Q: The target is a DUF1292 domain-containing protein from Paenibacillus.

Target sequence: MTEQNSSQELKEVHIQQAQMTRDENGAYLGQVVFGVDGQSSIYEITFHSKKGKEWDYSLHFAGEPRLEEEMLQMDSWIEENDDLFDYLLDAAWSKLPE

Starting minibinder: SRERYEFRGRVLELMDEEERRVLDSFLEIFFLMQERSPNFEEMRRRVRRAVLEGEEEENGDLSVVFERVEEGGKPKFTLTITFEGQTYVFRER

This is the structural model for those sequences.
Amino acid sequence: MTEQNSSQELKEVHIQQAQMTRDENGAYLGQVVFGVDGQSSIYEITFHSKKGKEWDYSLHFAGEPRLEEEMLQMDSWIEENDDLFDYLLDAAWSKLPE
Amino acid sequence: SRERYEFRGRVLELMDEEERRVLDSFLEIFFLMQERSPNFEEMRRRVRRAVLEGEEEENGDLSVVFERVEEGGKPKFTLTITFEGQTYVFRER
Repeated sequence: MTEQNSSQELKEVHIQQAQMTRDENGAYLGQVVFGVDGQSSIYEITFHSKKGKEWDYSLHFAGEPRLEEEMLQMDSWIEENDDLFDYLLDAAWSKLPE
Repeated sequence: SRERYEFRGRVLELMDEEERRVLDSFLEIFFLMQERSPNFEEMRRRVRRAVLEGEEEENGDLSVVFERVEEGGKPKFTLTITFEGQTYVFRER
């Protein structure tokens, strides 16, 4: 797994809130609110996994809604950048209660 | 190849079982995200009506688009919901 230090792009991403919970079936639901240097946009990514191995995610604006094009660019960045995805997921995972 | 389903008609009948299962999974996530919203039941009803019955809303503030793209012989699925000016994008990783 690539460390955070190996990607200078991750230094531009700032975690504002993170959480992870489990539902009654043991599935994981995580949420991370984050900002990016040079953007006024605030994003929320929601992670979902039945067993904690394969993940789906969703993206939306956490603050004021902005242009769809901005969301599509963020989606593309996360889709193409495993280190960014892992950084966000690890932030949520670290908040999982015992 | 690329298939795009915009829910303005009876689109579910055109989708295969894998597409329907993925769509249902994404919608489940969306509803989990929204369940604490004060208007959750109304929102849930509107989304299900658009997807299951293909009815277009009069004011047009809801859009649901499901896409399948083949990359390297593997399907990749995306759901985009635009609702009340907000954009939600769903993907499998």

Every structure and outcome here is computed, with no affinity measured. Does Glu92→Leu, in the binder's fourth strand, do anything to binding?

A: Yes, it is predicted to weaken it. Glutamate sits near the like charge of target Asp56. Leucine removes that repulsion but only grazes target Trp55 and Asp56, probably a poor setting for a hydrophobic side chain. The starting design remains the baseline.

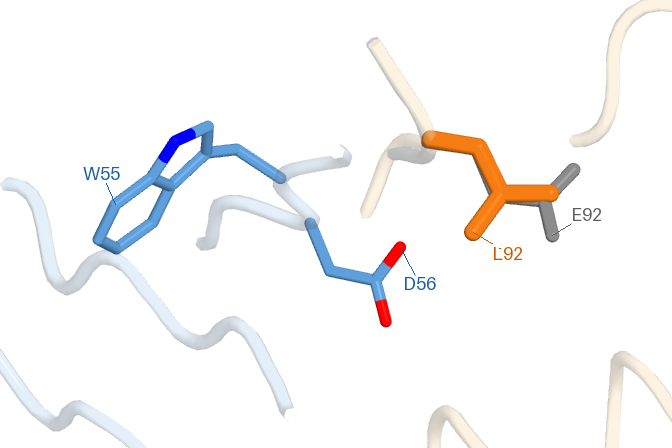
Binder Glu92→Leu near target Trp55 and Asp56, with the old side chain gray, the new one orange and target residues blue. The close-ups each come from a single predicted structure, whose polar contacts are dashed; the description keeps to bonds found in a majority of the models.

Q: Does Ile29→Leu, in the binder's first helix, strengthen its hold?

A: Yes, predicted binding is far stronger, and this becomes the baseline. Leucine keeps isoleucine's packing against target His48 and Asp56 and adds Tyr57. Binder Ser25 gains a hydrogen bond to target Asp56, and binder Leu32 meets the target's own Leu29. Branching farther from the backbone may seat the helix better against the target's strands.

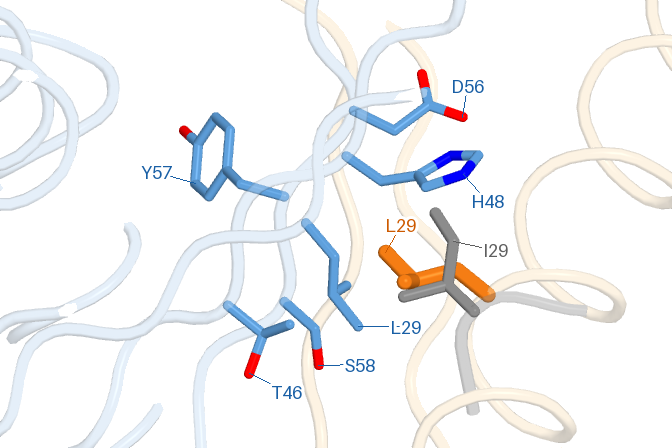
Binder Ile29→Leu with target His48, Asp56 and Tyr57.

Q: Compared with that baseline, does Leu29→Thr improve binding?

A: No, predicted binding declines sharply. Threonine hydrogen-bonds to target His48 but loses Asp56 and Tyr57. One polar bond apparently cannot replace leucine's broader packing, so leucine stays.

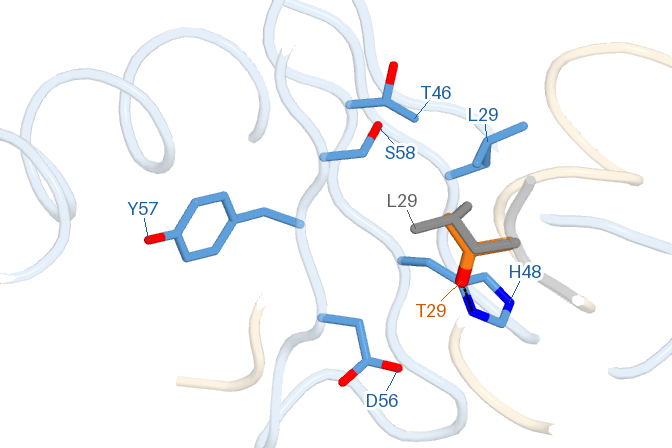
Binder Leu29→Thr with target His48, Asp56 and Tyr57.

Q: Does Glu92→Arg have any effect?

A: Yes, it strengthens predicted binding and joins Leu29 in the baseline. Repulsion from target Asp56 gives way to a salt bridge, the likely source of the gain. Binder Leu29 also picks up target Thr46 and Ser58, and binder Glu28 packs against target His48.

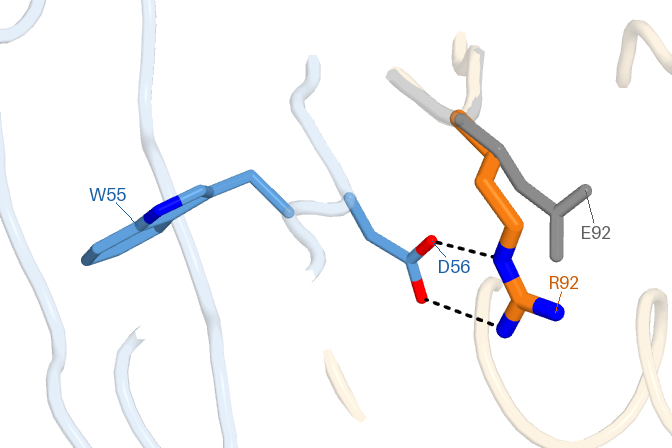
Binder Glu92→Arg near target Trp55 and Asp56.

Q: Does Thr87→Ile, in the fourth strand, tighten the hold?

A: No, modelled binding stays roughly where it was. Threonine touches target Met71, and the larger isoleucine adds Phe61 and Glu68. Binder Gln86 loses its hydrogen bond to the target's Phe61 backbone, perhaps offsetting that. Threonine is kept.

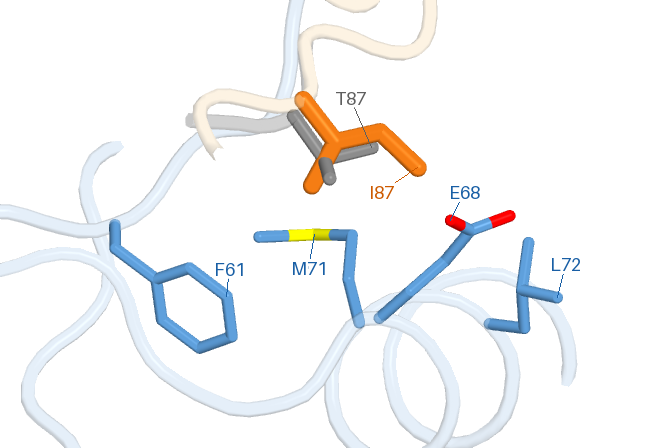
Binder Thr87→Ile with target Phe61, Glu68 and Met71.

Q: Is the Arg91→Lys version an improvement on the baseline?

A: No, it is predicted to be on a par, so arginine stays. Lysine preserves the backbone hydrogen bond to target Tyr57 and the salt bridge to Asp75, and adds a bridge to Glu79. Either positive side chain seems to suit this acidic helix.

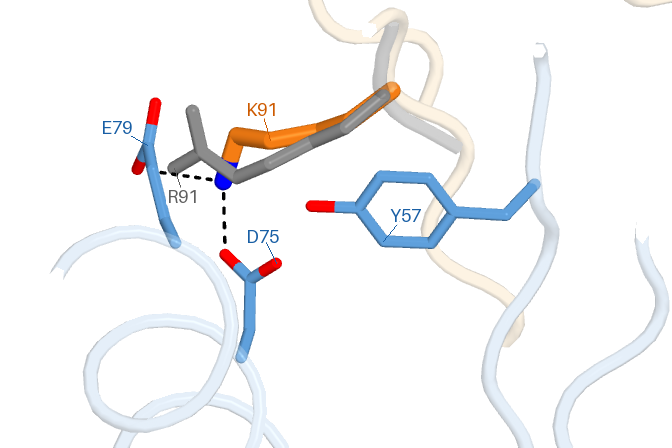
Binder Arg91→Lys with target Tyr57, Asp75 and Glu79.

Q: Does Phe90→Leu, next door, change binding?

A: Not really, it is predicted to be neutral and is left out. Both side chains rest on target Ser58, suggesting that the aromatic ring is dispensable. Binder Glu35 loses its hydrogen bond to target His60 at no evident cost.

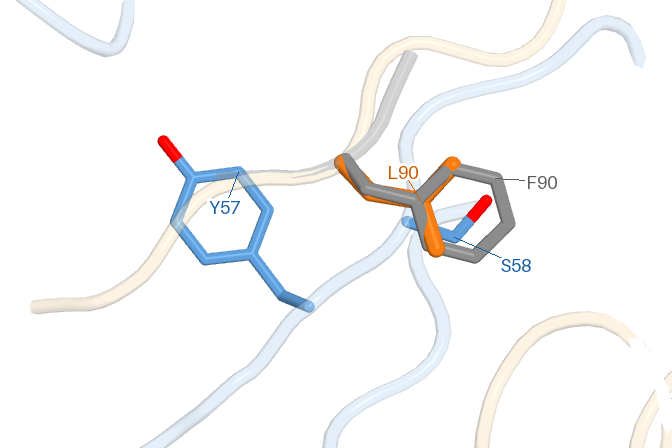
Binder Phe90→Leu near target Tyr57 and Ser58.

Q: Does Glu35→Gln, in a binder loop, strengthen the interaction?

A: No, predicted binding holds level. Glutamine removes the like charge near target Glu44 and keeps the hydrogen bond to His60, while binder Arg92 gains a salt bridge to target Glu54. These favorable-looking contacts leave the result unexplained. The baseline keeps glutamate.

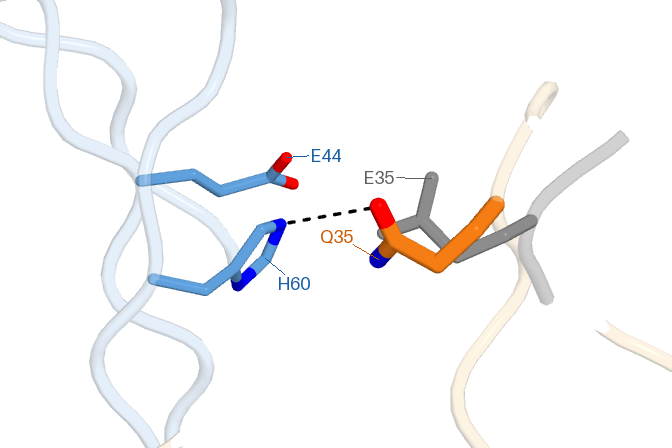
Binder Glu35→Gln with target Glu44 and His60.

Q: Does the Leu29→Ser version bind better than the baseline?

A: No, predicted binding declines, and leucine is retained. Leucine's packing across target Thr46, His48, Asp56, Tyr57 and Ser58 shrinks to a hydrogen bond with His48. Serine is probably too small to fill the space.

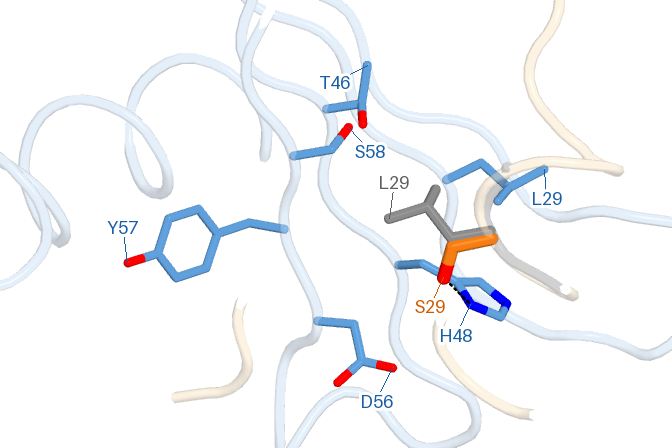
Binder Leu29→Ser with target Thr46, His48, Asp56, Tyr57 and Ser58.

Q: Does Leu32→Arg, a turn along that helix, make a difference?

A: Not really, the prediction is neutral. Packing against target His48 is exchanged for a salt bridge to Asp23, seemingly an even trade. The baseline is unchanged.

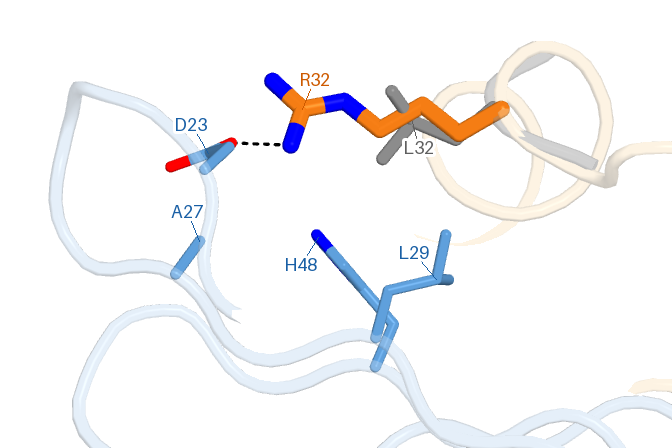
Binder Leu32→Arg with target Asp23 and His48.

Q: Does Thr87→Val give a firmer grip?

A: No, computed binding is about the same, and threonine stays. Valine swaps a hydroxyl for a methyl, keeping target Met71 and adding Glu68. As with isoleucine, extra hydrophobic contact here brings no clear benefit.

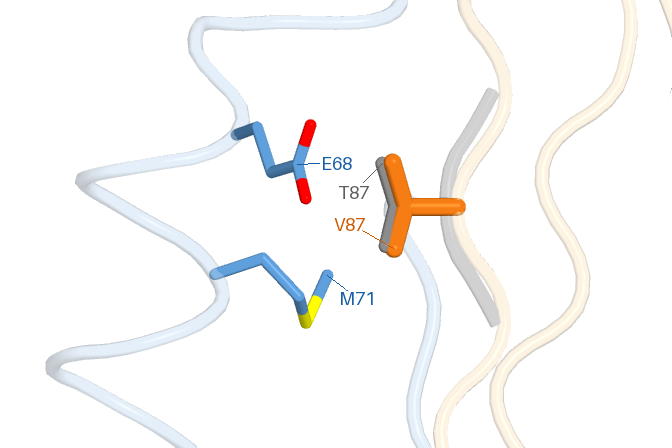
Binder Thr87→Val with target Glu68 and Met71.

Q: Does Gly85→Ala, in the loop before that strand, improve on the baseline?

A: No, the two are comparable in the prediction. Glycine only brushes target Pro65 and Arg66, whereas alanine's methyl rests on Pro65. That addition may be too small to matter, and it is not carried forward.

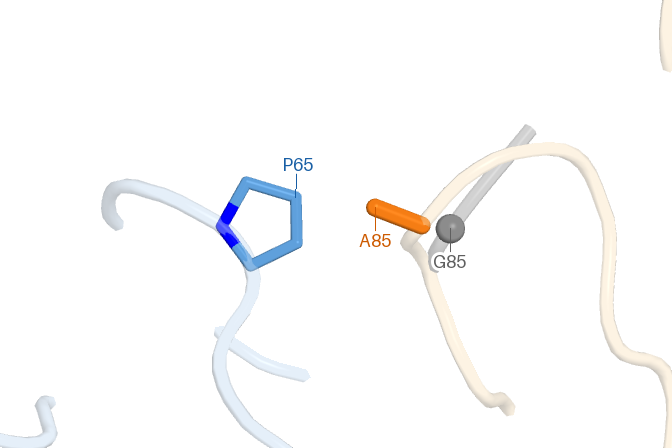
Binder Gly85→Ala beside target Pro65.

Q: Does Leu29→Glu affect binding?

A: Yes, it is predicted to weaken it greatly. Glutamate retains only target Asp56 from leucine's partners, and brings a like charge to it. Binder Ser25 and Phe26 also lose their contacts with that aspartate. Repulsion probably compounds the lost packing, and leucine remains.

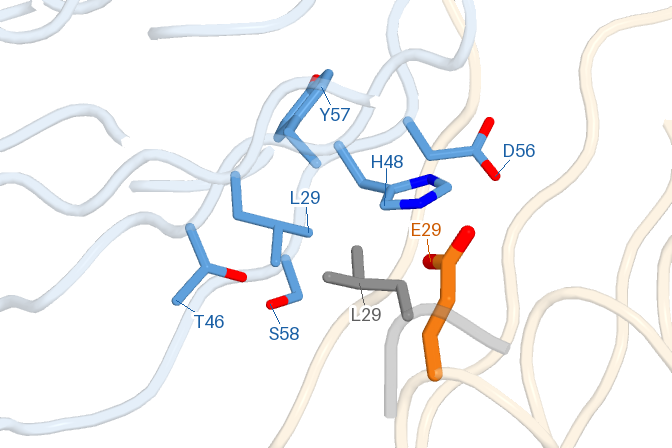
Binder Leu29→Glu with target Thr46, His48, Asp56, Tyr57 and Ser58.

Q: Does Glu28→Asp, at the neighboring helix position, strengthen the hold?

A: No, predicted binding hardly moves. Glutamate packs against target His48 and forms a salt bridge with Lys50, while the shorter aspartate makes no lasting contact. Those interactions apparently contribute little, though glutamate stays in the baseline.

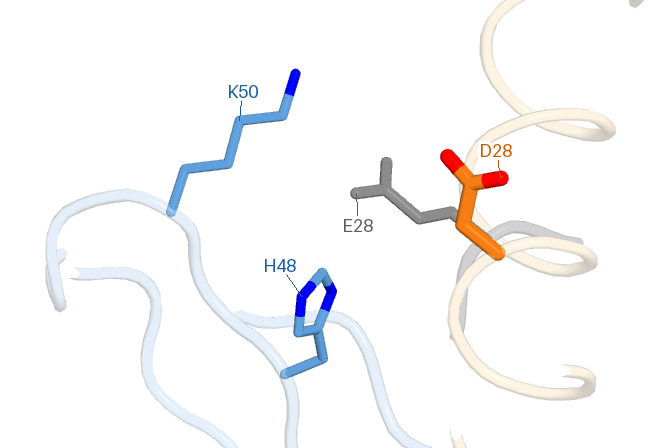
Binder Glu28→Asp near target His48 and Lys50.

Q: Against the baseline, does Arg92→Thr improve things?

A: No, predicted binding falls, so arginine is kept. The salt bridge to target Asp56 becomes a hydrogen bond, and the extra helix packing against target Thr46, His48 and Ser58 that arrived with arginine disappears. A short, neutral side chain seems insufficient here.

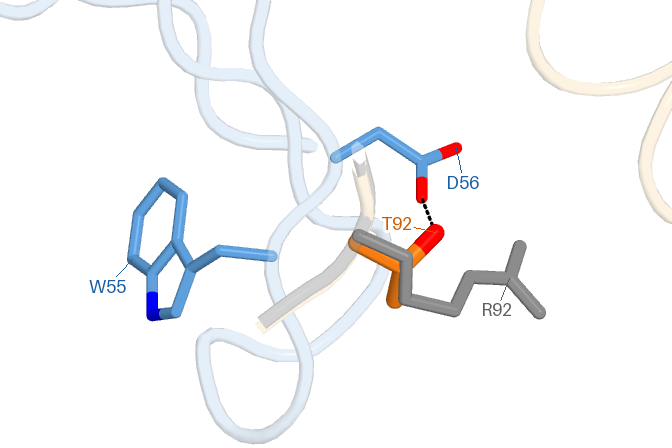
Binder Arg92→Thr near target Trp55 and Asp56.

Q: Does Glu28→Asn do anything to binding?

A: Not really, it is neutral in the model and is not adopted. Asparagine gives up the bridge to target Lys50 and only skims His48, further suggesting that this charge pair is optional.

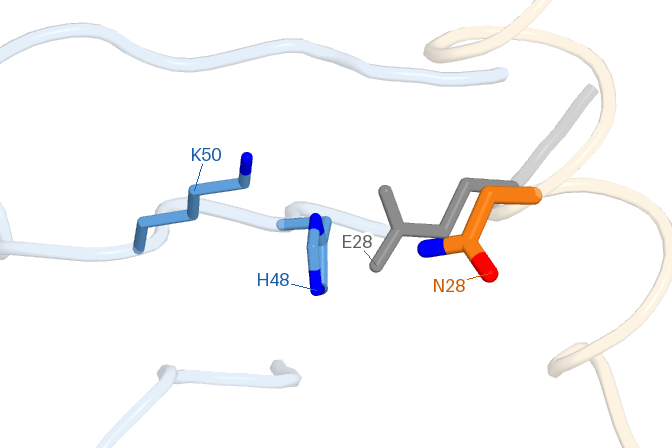
Binder Glu28→Asn near target His48 and Lys50.

Q: Does Leu29→Ala strengthen the binder's hold?

A: No, predicted binding is far weaker, and leucine stays. Alanine keeps none of leucine's contacts, and binder Glu28 and Leu32 both lose target His48. Leucine's bulk probably anchors this stretch of helix, although the contacts do not fully explain why serine suffers less than threonine or alanine.

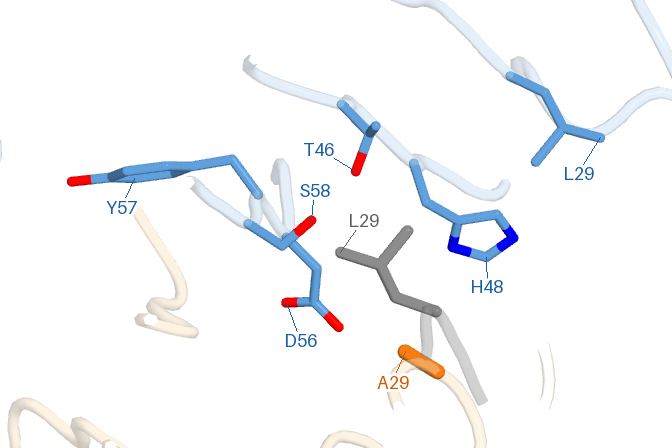
Binder Leu29→Ala with target Thr46, His48, Asp56, Tyr57 and Ser58.

Q: Does the Arg92→His version outdo the baseline?

A: No, predicted binding is on a par, and arginine remains. In place of the salt bridge, histidine hydrogen-bonds to target Asp56 and the Trp55 backbone, and packs against Glu54. This wider network may compensate where threonine's bond does not.

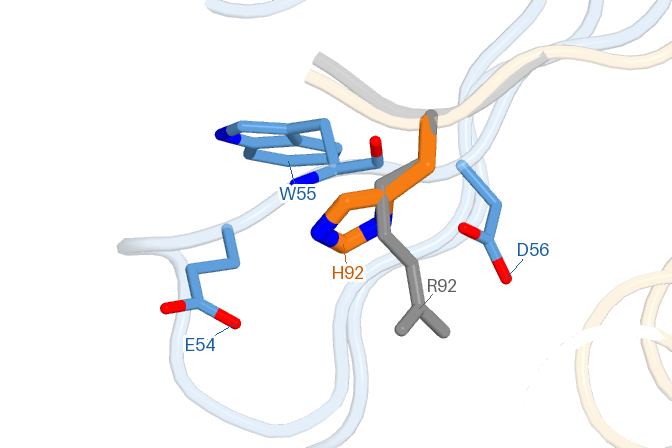
Binder Arg92→His with target Glu54, Trp55 and Asp56.

Q: Does Thr82→Lys, in the binder's third strand, alter binding?

A: Not really, the predicted effect is neutral. Threonine scarcely reaches target Glu68, whereas lysine packs against it and forms a salt bridge. Competition from water may limit that bridge's value. The baseline stands.

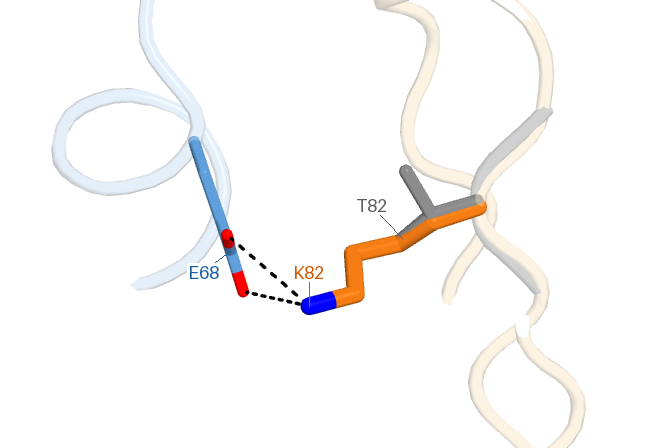
Binder Thr82→Lys beside target Glu68.

Q: Which design is best overall?

A: The one carrying Ile29→Leu + Glu92→Arg. It is predicted to bind far better than the start, with a confidently modelled interface.

Its sequence: SRERYEFRGRVLELMDEEERRVLDSFLELFFLMQERSPNFEEMRRRVRRAVLEGEEEENGDLSVVFERVEEGGKPKFTLTITFEGQTYVFRRR

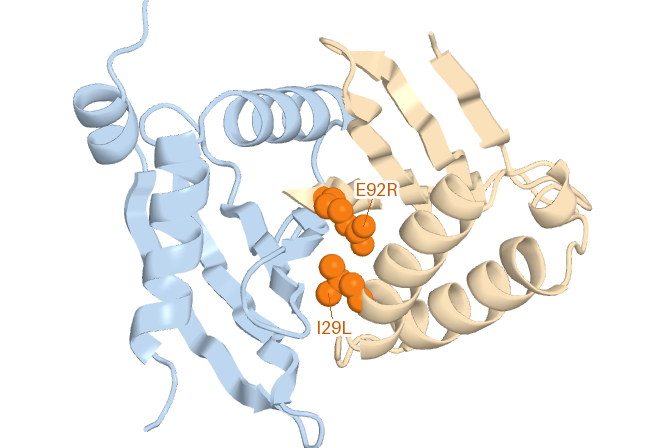
The final complex, with the target pale blue, the binder pale orange and the substituted side chains at positions 29 and 92 as orange spheres.

Q: What does this target want from a binder?

A: The predictions favor a strand paired along the target's sheet, with a helix packed beside it. Binder Val89, Arg91 and Arg93 make backbone hydrogen bonds to target Leu59, Tyr57 and Trp55, respectively. Positive side chains meet the target's acids: arginine or lysine at binder position 91 pairs with Asp75, and binder Arg93 with Asp82, although no step tests removing those charges.

The most sensitive binder position tried is 29, where the predictions favor leucine spread across target Thr46, His48, Asp56, Tyr57 and Ser58. Smaller, polar or acidic replacements fare worse, as does isoleucine. At binder position 92 they favor arginine paired with target Asp56, or histidine with its hydrogen bonds, over glutamate, leucine or threonine. Negative charge facing Asp56 is best avoided at both positions.

Binder positions 28, 32, 35, 82, 85, 87 and 90 tolerate the substitutions tried, but added contacts there bring no clear predicted gain.